User: A phenylalanine near the end of a target helix, ringed by binder side chains, marks one edge of this site. The target is the Metanogen output domain-containing protein from Candidatus Lokiarchaeota archaeon, and the binder is a 66-residue minibinder.

Target sequence: MTEEILEHSEHTRKALITKNMGFNQMRNGIYWLQRIMKRFDIADEDIHTRMKEMGSNIGATFAMNYTPNSEDLSELIKELYKTTLNSKISVNQIDNRFYVEDRKCALCKYKYDDVDVPGCNITVAMIHEMLARFGYEIISSEVNESRALGNKSCIHEFQVNSNFNSEEVSHG

Starting binder: MLDEEEKDLIKQYRKLVAAMEKFAEDVEKAKSREEKLEALFIYIIELEKIFSEILMNIIKYKRKKK

A model of the two together, with the target as the first chain:
Amino acid sequence: MTEEILEHSEHTRKALITKNMGFNQMRNGIYWLQRIMKRFDIADEDIHTRMKEMGSNIGATFAMNYTPNSEDLSELIKELYKTTLNSKISVNQIDNRFYVEDRKCALCKYKYDDVDVPGCNITVAMIHEMLARFGYEIISSEVNESRALGNKSCIHEFQVNSNFNSEEVSHG
Amino acid sequence: MLDEEEKDLIKQYRKLVAAMEKFAEDVEKAKSREEKLEALFIYIIELEKIFSEILMNIIKYKRKKK
């Protein structure tokens, strides 16, 4: 019993350390890719597009191999961030907009003066694509704030088409 | 002695290094900006595949530890 508990605890810690190494490899690769693109005089606009395209392709691959558990969209968003990036996020819904706050995003951990496009664009595009493949119509997805740009946390926004007019309580 | 998860991470790291070396070789051989950009886009595609594998492997070993 005691020996089995200790062995299990050490195995769990090793798994967490190994997972952080995988995220470190991805983050470093993303930062180096941006530096290479800037060296090739690729404009930030095009770098942004390539980051979103990379995220979408990764998300499509993930979605083909994953069955979501949550039926509520806010809970599904939390599920996807936790499952892919081990991020414990908060979600605030206002009408058809879902605001994600991630204080410990693995891909946007550092701000570098020579990296201007936050890696969160990969994250947001990846989640966007997964949600779309799971049956949601995502109108837009954006990086509102990023730790890679010096903010305290990453704030992501997803706008979902619900065909909902707020019950016309606004009457306007 | 490396376990299965550590061996997979080293494999992914070796793929990242190989992709970078292939990219550098292609750029060195390139004779135009167009050829250099082609090398870069091939490298981007290879990185996408490798990142997808890293994410899948993280999930794989998280499930096994349940």

How do they fit together?

Model: The binder's second helix lies along a largely hydrophobic surface that includes target Met26, Leu33, Met54 and Phe62. Its first helix reaches target Thr18 and Gln25, and both helices meet that phenylalanine, target Phe40. All structures and binding effects here come from computation rather than measurement.

User: Which way does Ser52Ala shift affinity for the target?

Model: Neither way; predicted affinity is about unchanged. On the second helix, serine only grazes target Ile58 and Thr61, while alanine rests against Thr61. Binder Lys62 also gains a hydrogen bond to the backbone of target Lys82. These additions bring no clear benefit, so the starting design remains the current lead.

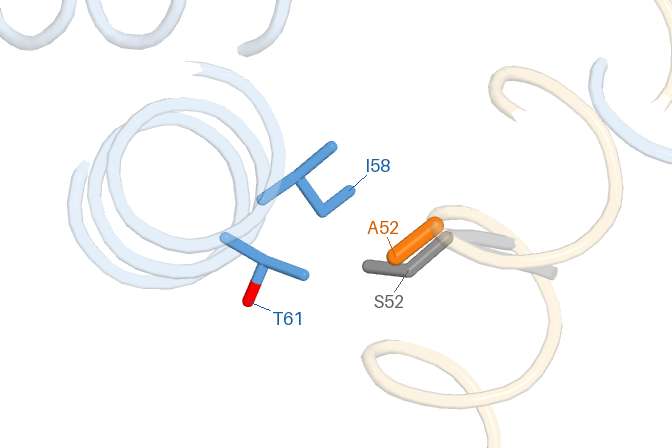
Ser52Ala is shown with the old side chain in gray, the new one in orange, and target Ile58 and Thr61 in blue. Each close-up shows one of several predicted models, with close polar atoms joined by dashes; the discussion ignores those that don't recur across predictions.

User: I only have budget for candidates that improve binding. Does Glu48Thr qualify?

Model: It doesn't; predicted binding is flat. Glutamate, midway along the second helix, touches target Met54 and hydrogen-bonds to target Asn57. The shorter threonine hardly reaches either. Binder Ile44 and Leu47 pick up contact with target Met54, which may offset the loss.

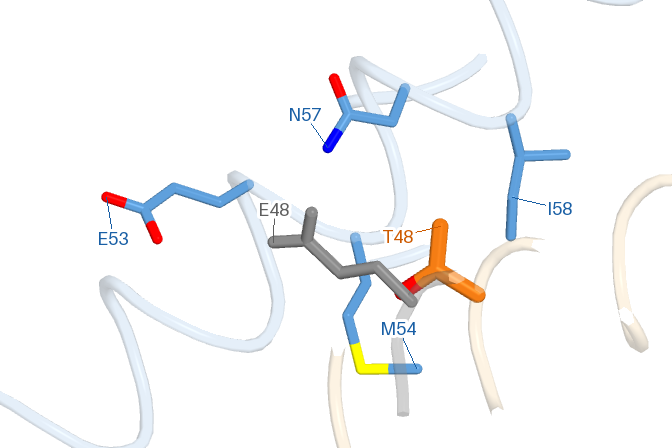
Glu48Thr is shown with target Glu53, Met54, Asn57 and Ile58.

User: Should the Ile44Gln candidate bind worse than the current lead?

Model: No, it is predicted to bind better. Isoleucine at this second-helix position leans on target Leu33. Glutamine keeps that contact, extends to target Arg50 and Met54, and hydrogen-bonds to the arginine. Binder Leu37 and Phe41 also gain contact with target Ile42. An amide on a flexible stem probably suits this border between hydrophobic and charged surface. This candidate becomes the current lead.

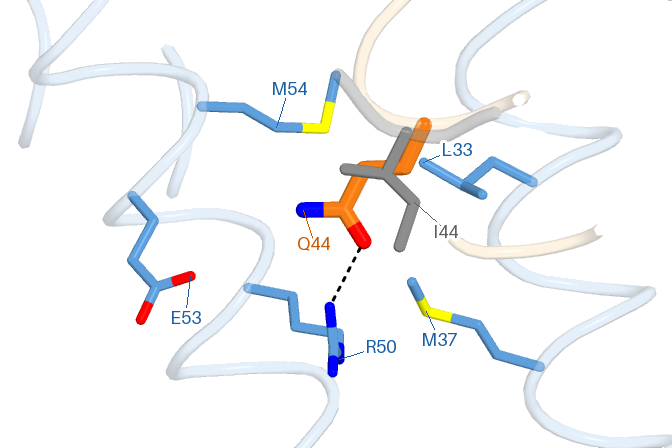
Ile44Gln is shown with target Leu33, Arg50 and Met54.

User: Predict the direction in which Phe51Arg moves affinity.

Model: Downward; predicted affinity drops steeply. The phenylalanine projects from the second helix into a hydrophobic cluster of target Met26, Ile30, Met54 and Ile58. Arginine cannot be placed reliably, so its contacts are unknown. Losing the ring and bringing a charge into nonpolar surroundings is the likely cost.

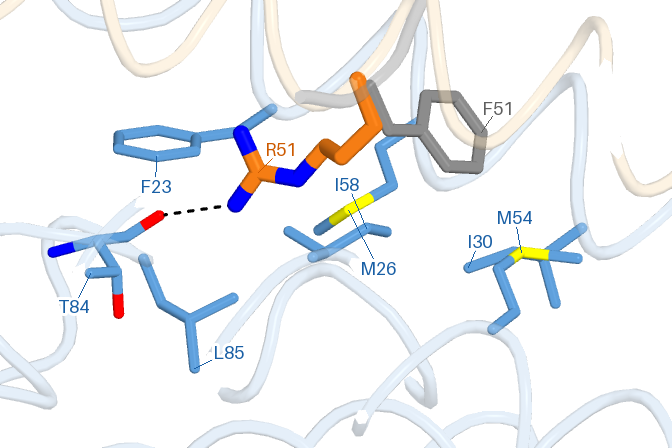
Phe51Arg is shown with target Met26, Ile30, Met54 and Ile58.

User: Does Arg33His earn a place in the budget?

Model: It doesn't; computed binding stays level. Near the start of the second helix, arginine hydrogen-bonds to the backbone of target Phe40, a residue that histidine merely brushes. Binder Val27 loses its contact there too, suggesting that neither interaction contributes much.

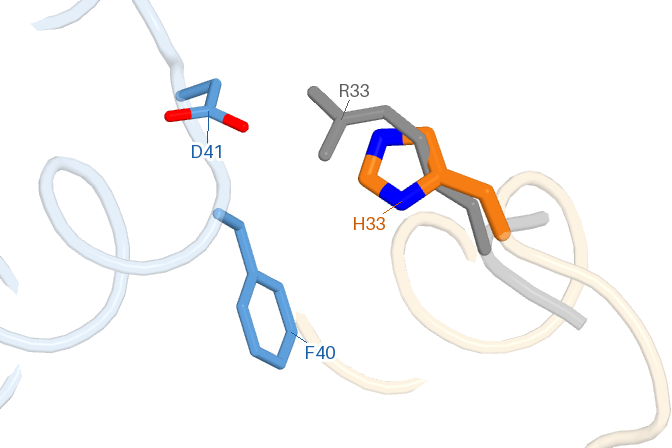
Arg33His is shown with target Phe40 and Asp41.

User: We are deciding what to keep. Should Gln12Asn bind worse than the current lead?

Model: No, it is expected to bind better. This first-helix substitution shortens the side chain by one carbon and keeps the amide. Both versions only skim target Gln25, so the contacts don't explain the gain. The current lead now carries Asn12 alongside Gln44.

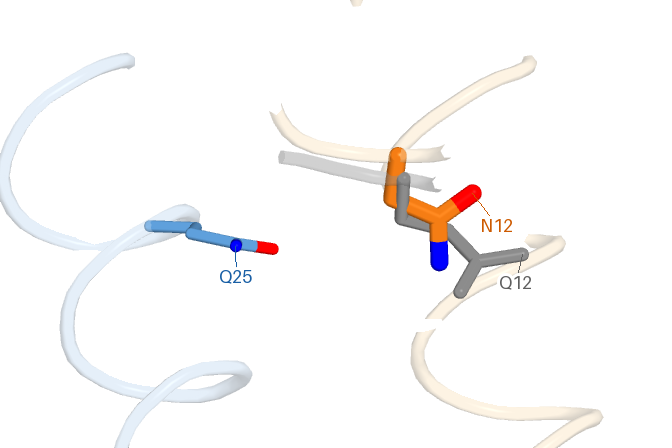
Gln12Asn is shown with target Gln25.

User: Does Ile54Thr send affinity up or down?

Model: Neither; modelled affinity holds steady. Isoleucine on the second helix sits against target Gly22 and Met26, which the smaller, more polar threonine scarcely meets. Elsewhere, binder Leu40 gains target Leu33, and binder Tyr43 and Leu47 engage target Gly29. Binder Phe51 loses target Gly29 and Met54, and binder Ser52 loses target Thr61. The gains and losses may cancel.

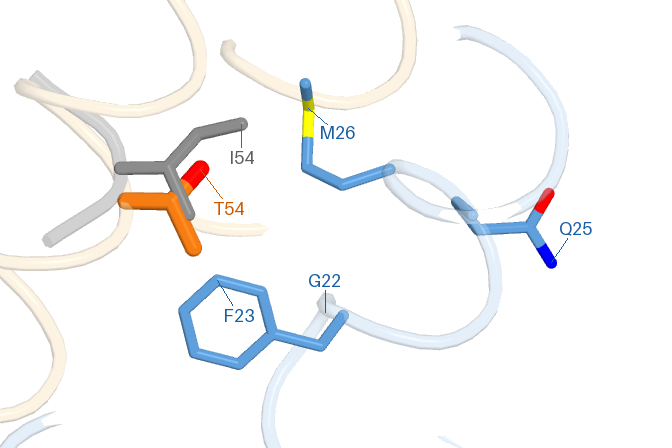
Ile54Thr is shown with target Gly22 and Met26.

User: If I pay only for improvements, does Met20Tyr qualify?

Model: It doesn't; expected binding is about the same. Methionine on the first helix touches target Trp32, whereas tyrosine lies against target Ile36, and binder Ser52 leaves target Thr61. This looks like an even trade between hydrophobic contacts.

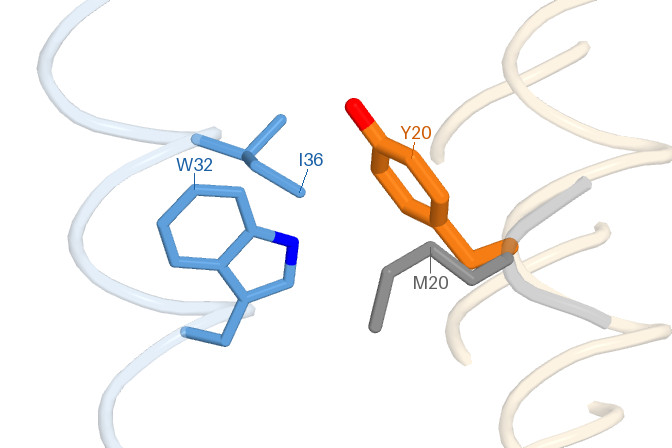
Met20Tyr is shown with target Trp32 and Ile36.

User: Should I expect weaker binding from Met56Ile?

Model: No, it is predicted to roughly match the current lead. Late in the second helix, methionine spans target Phe62 and Asn65. The shorter, branched isoleucine keeps only Asn65, so reaching the ring from this position appears dispensable.

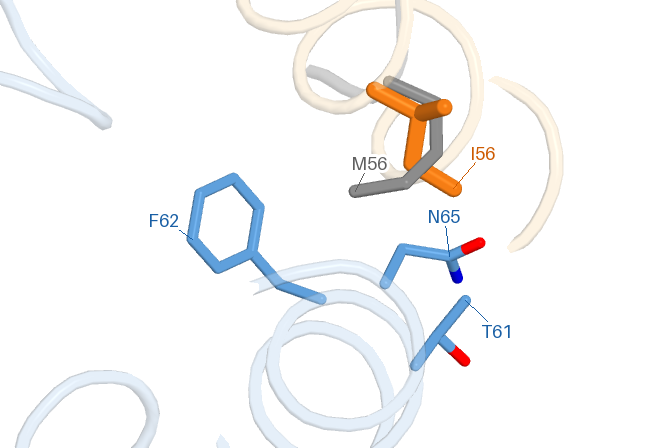
Met56Ile is shown with target Thr61, Phe62 and Asn65.

User: In which direction does Leu55Pro shift affinity?

Model: Downward; affinity is predicted to fall. Leucine on the second helix bridges target Met26 and Phe62. Proline keeps Phe62 and meets target Thr84 but gives up Met26. Binder Ile59 gains target Thr83, while binder Met20 loses target Trp32. The broken bridge may be responsible, and proline, which lacks a backbone amide hydrogen, may also strain the helix.

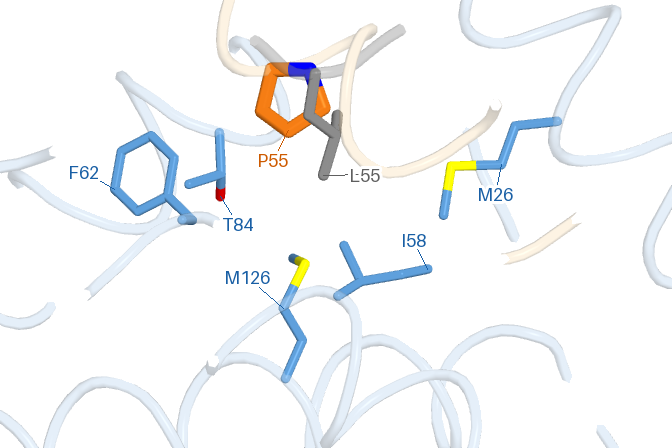
Leu55Pro is shown with target Met26, Phe62 and Thr84.

User: Does Leu40Trp qualify as an improvement?

Model: It doesn't; predicted binding goes down sharply. This second-helix leucine fits against target Ile36, Met37 and Phe40. Tryptophan keeps Met37 but otherwise lies against target Leu33, Ile42 and Arg50. Binder Gln44 loses both its contact with target Leu33 and its hydrogen bond to target Arg50. Binder Phe23 also loses target Phe40, though binder Leu47 gains target Met54. The large ring seems to intrude on the space the glutamine uses.

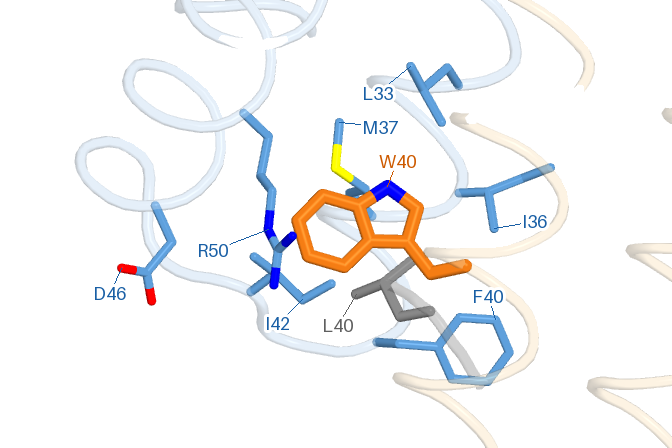
Leu40Trp is shown with target Leu33, Met37, Phe40 and Arg50.

User: With Gln44 and Asn12 in the binder, should Glu48Thr bind worse than the current lead?

Model: No, the prediction is again about the same. Threonine holds on to target Met54 this time but loses the contact and hydrogen bond with target Asn57. Binder Leu9 loses its backbone hydrogen bond to target Gln25, and binder Met20 parts from target Trp32. In both backgrounds, the bond to target Asn57 seems optional.

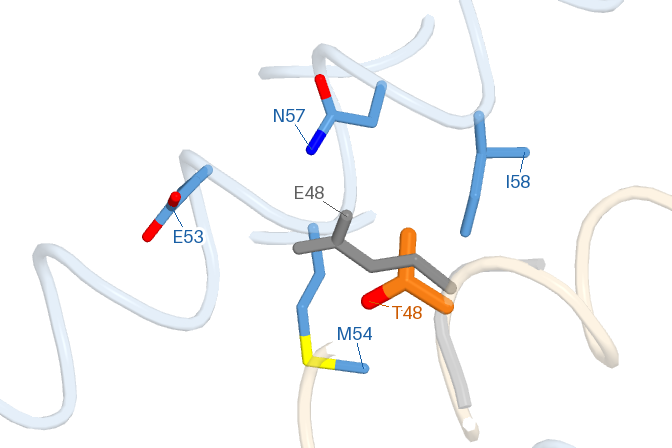
Glu48Thr is shown with target Met54 and Asn57.

User: Predict which way Val27Ile takes affinity.

Model: Downward; computed affinity drops. Valine on the first helix hardly meets target Phe40, while isoleucine, one carbon larger, sits against it. Crowding is possible, but the contacts alone don't explain the decline. An added contact need not be a favorable one.

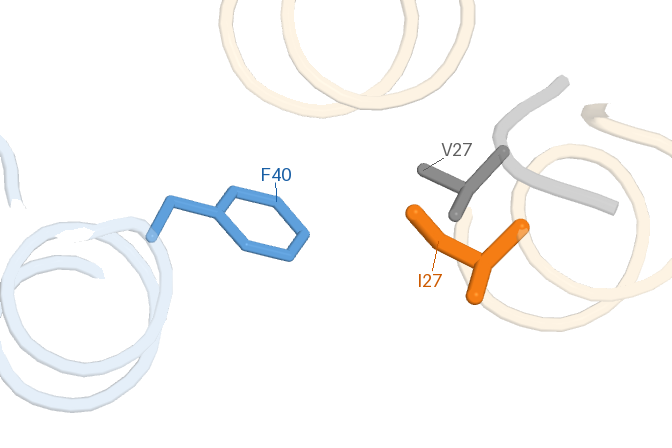
Val27Ile is shown with target Phe40.

User: Is Phe23Met worth funding for better binding?

Model: It isn't; modelled binding is flat. The binder's first-helix ring touches target Ile36 and Phe40, and methionine keeps only Ile36. Binder Tyr43 and Leu47 gain contacts around target Gly29, while binder Phe51 loses target Gly29 and Met54, and binder Leu9 loses its hydrogen bond to target Gln25. A flexible hydrophobic side chain appears to be an adequate replacement.

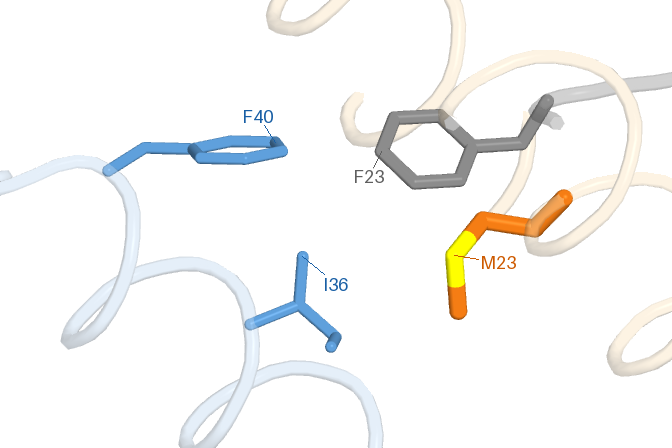
Phe23Met is shown with target Ile36 and Phe40.

User: Should the Leu47Phe candidate bind worse than the current lead?

Model: Yes, it is predicted to bind worse. Leucine in the middle of the second helix rests on target Leu33, whereas phenylalanine meets target Gly29, Ile30 and Met54. Binder Leu16, Gln44 and Phe51 lose target Gln25, Leu33 and Gly29, respectively. The ring probably makes room for itself at its neighbors' expense.

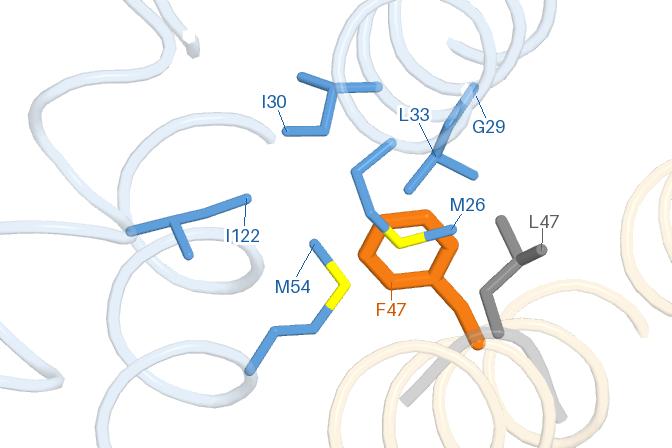
Leu47Phe is shown with target Gly29, Ile30, Leu33 and Met54.

User: Does Leu16Ala raise or lower affinity?

Model: Neither; expected affinity changes little. Leucine on the first helix lies against target Gln25, while alanine makes no lasting target contact. Binder Ser52 also loses target Thr61. Hydrophobic contact with a polar glutamine may simply be worth little here.

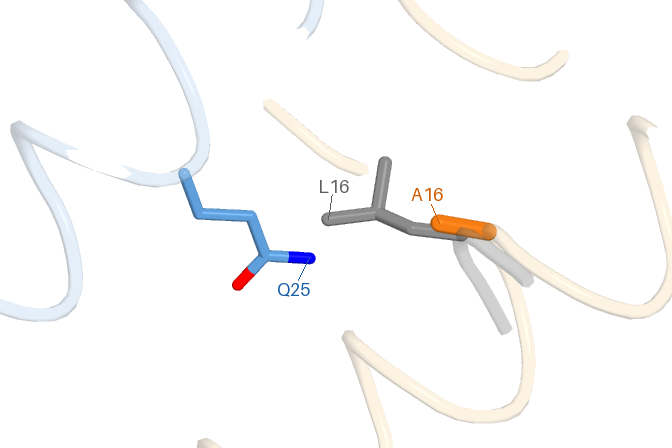
Leu16Ala is shown with target Gln25.

User: Does Leu55Met make the cut for my budget?

Model: It doesn't; predicted binding weakens. Methionine keeps target Met26 and reaches target Met126 but lets go of target Phe62. Binder Ile59 again gains target Thr83. Proline and methionine each drop a different half of leucine's bridge, which suggests that holding target Met26 and Phe62 together matters.

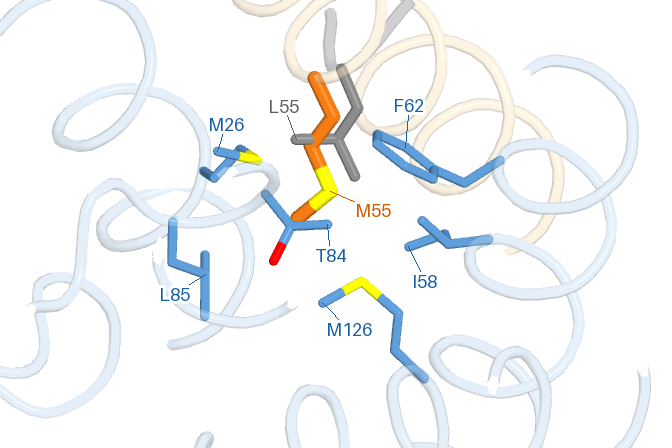
Leu55Met is shown with target Met26, Phe62 and Met126.

User: Should Ile59Arg bind less well than the current lead?

Model: No, it is predicted to bind better. Near the end of the second helix, both side chains lie against target Phe62 and Tyr66. With arginine, binder Leu55 gains target Phe23 and binder Ile58 gains target Gly22. That closer fit may help, as may an attraction between the positive charge and the aromatic rings. Arg59 is carried into the current lead.

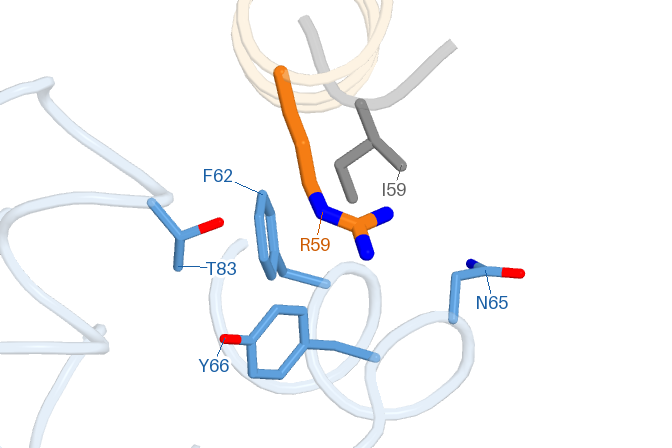
Ile59Arg is shown with target Phe62 and Tyr66.

User: Which way does Ile58Glu move affinity?

Model: Neither way; computed affinity is about unchanged. This second-helix isoleucine touches target Gly22 and Phe23, and glutamate keeps only the latter. Binder Met1 and Leu2 now engage target Arg13, and binder Glu5 trades target Thr18 for a salt bridge with target Lys14. Binder Leu9 loses its hydrogen bond to target Gln25, and binder Ser52 loses target Thr61. These shifts may balance out.

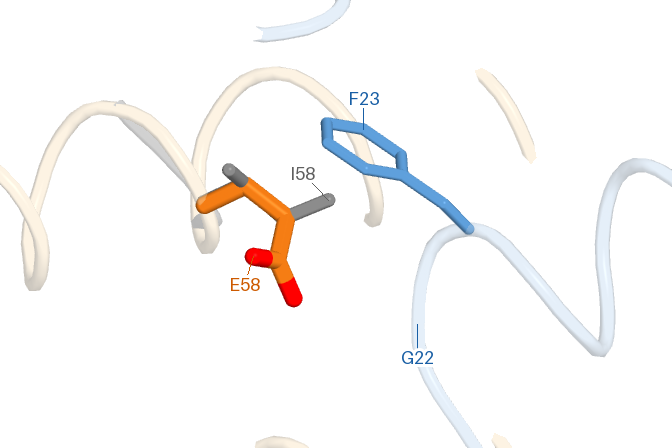
Ile58Glu is shown with target Gly22 and Phe23.

User: Which design is best overall?

Model: The one carrying Gln12Asn, Ile44Gln and Ile59Arg. It is predicted to bind far better than the start, and its interface is modelled with confidence.

Final binder: MLDEEEKDLIKNYRKLVAAMEKFAEDVEKAKSREEKLEALFIYQIELEKIFSEILMNIRKYKRKKK

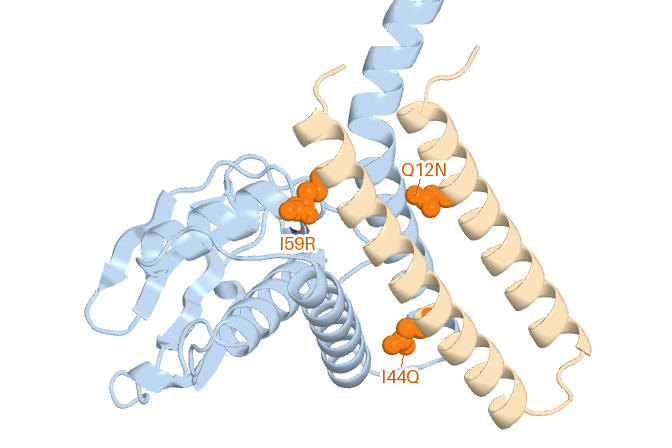
The final complex is shown with the target in pale blue, the binder in pale orange, and binder Asn12, Gln44 and Arg59 as orange spheres.

User: What does this target want from a binder?

Model: The predictions favor a closely fitted hydrophobic stripe on the binder's second helix. Leu40 sits by target Met37 and Phe40, Leu47 rests on target Leu33, the Phe51 ring lies between target Met26 and Met54, and Leu55 bridges target Met26 and Phe62.

At the margins of that stripe, they favor long side chains with polar tips: binder Gln44 hydrogen-bonding to target Arg50, and binder Arg59 against target Phe62 and Tyr66. They also favor binder Asn12, for no evident structural reason. Binder positions 16, 20, 23, 33, 48, 52, 54, 56 and 58 tolerate the substitutions tried without clear gain.

To preserve predicted affinity, avoid arginine at binder position 51, bulky rings at 40 and 47, proline or methionine at 55, and the extra carbon of isoleucine at 27.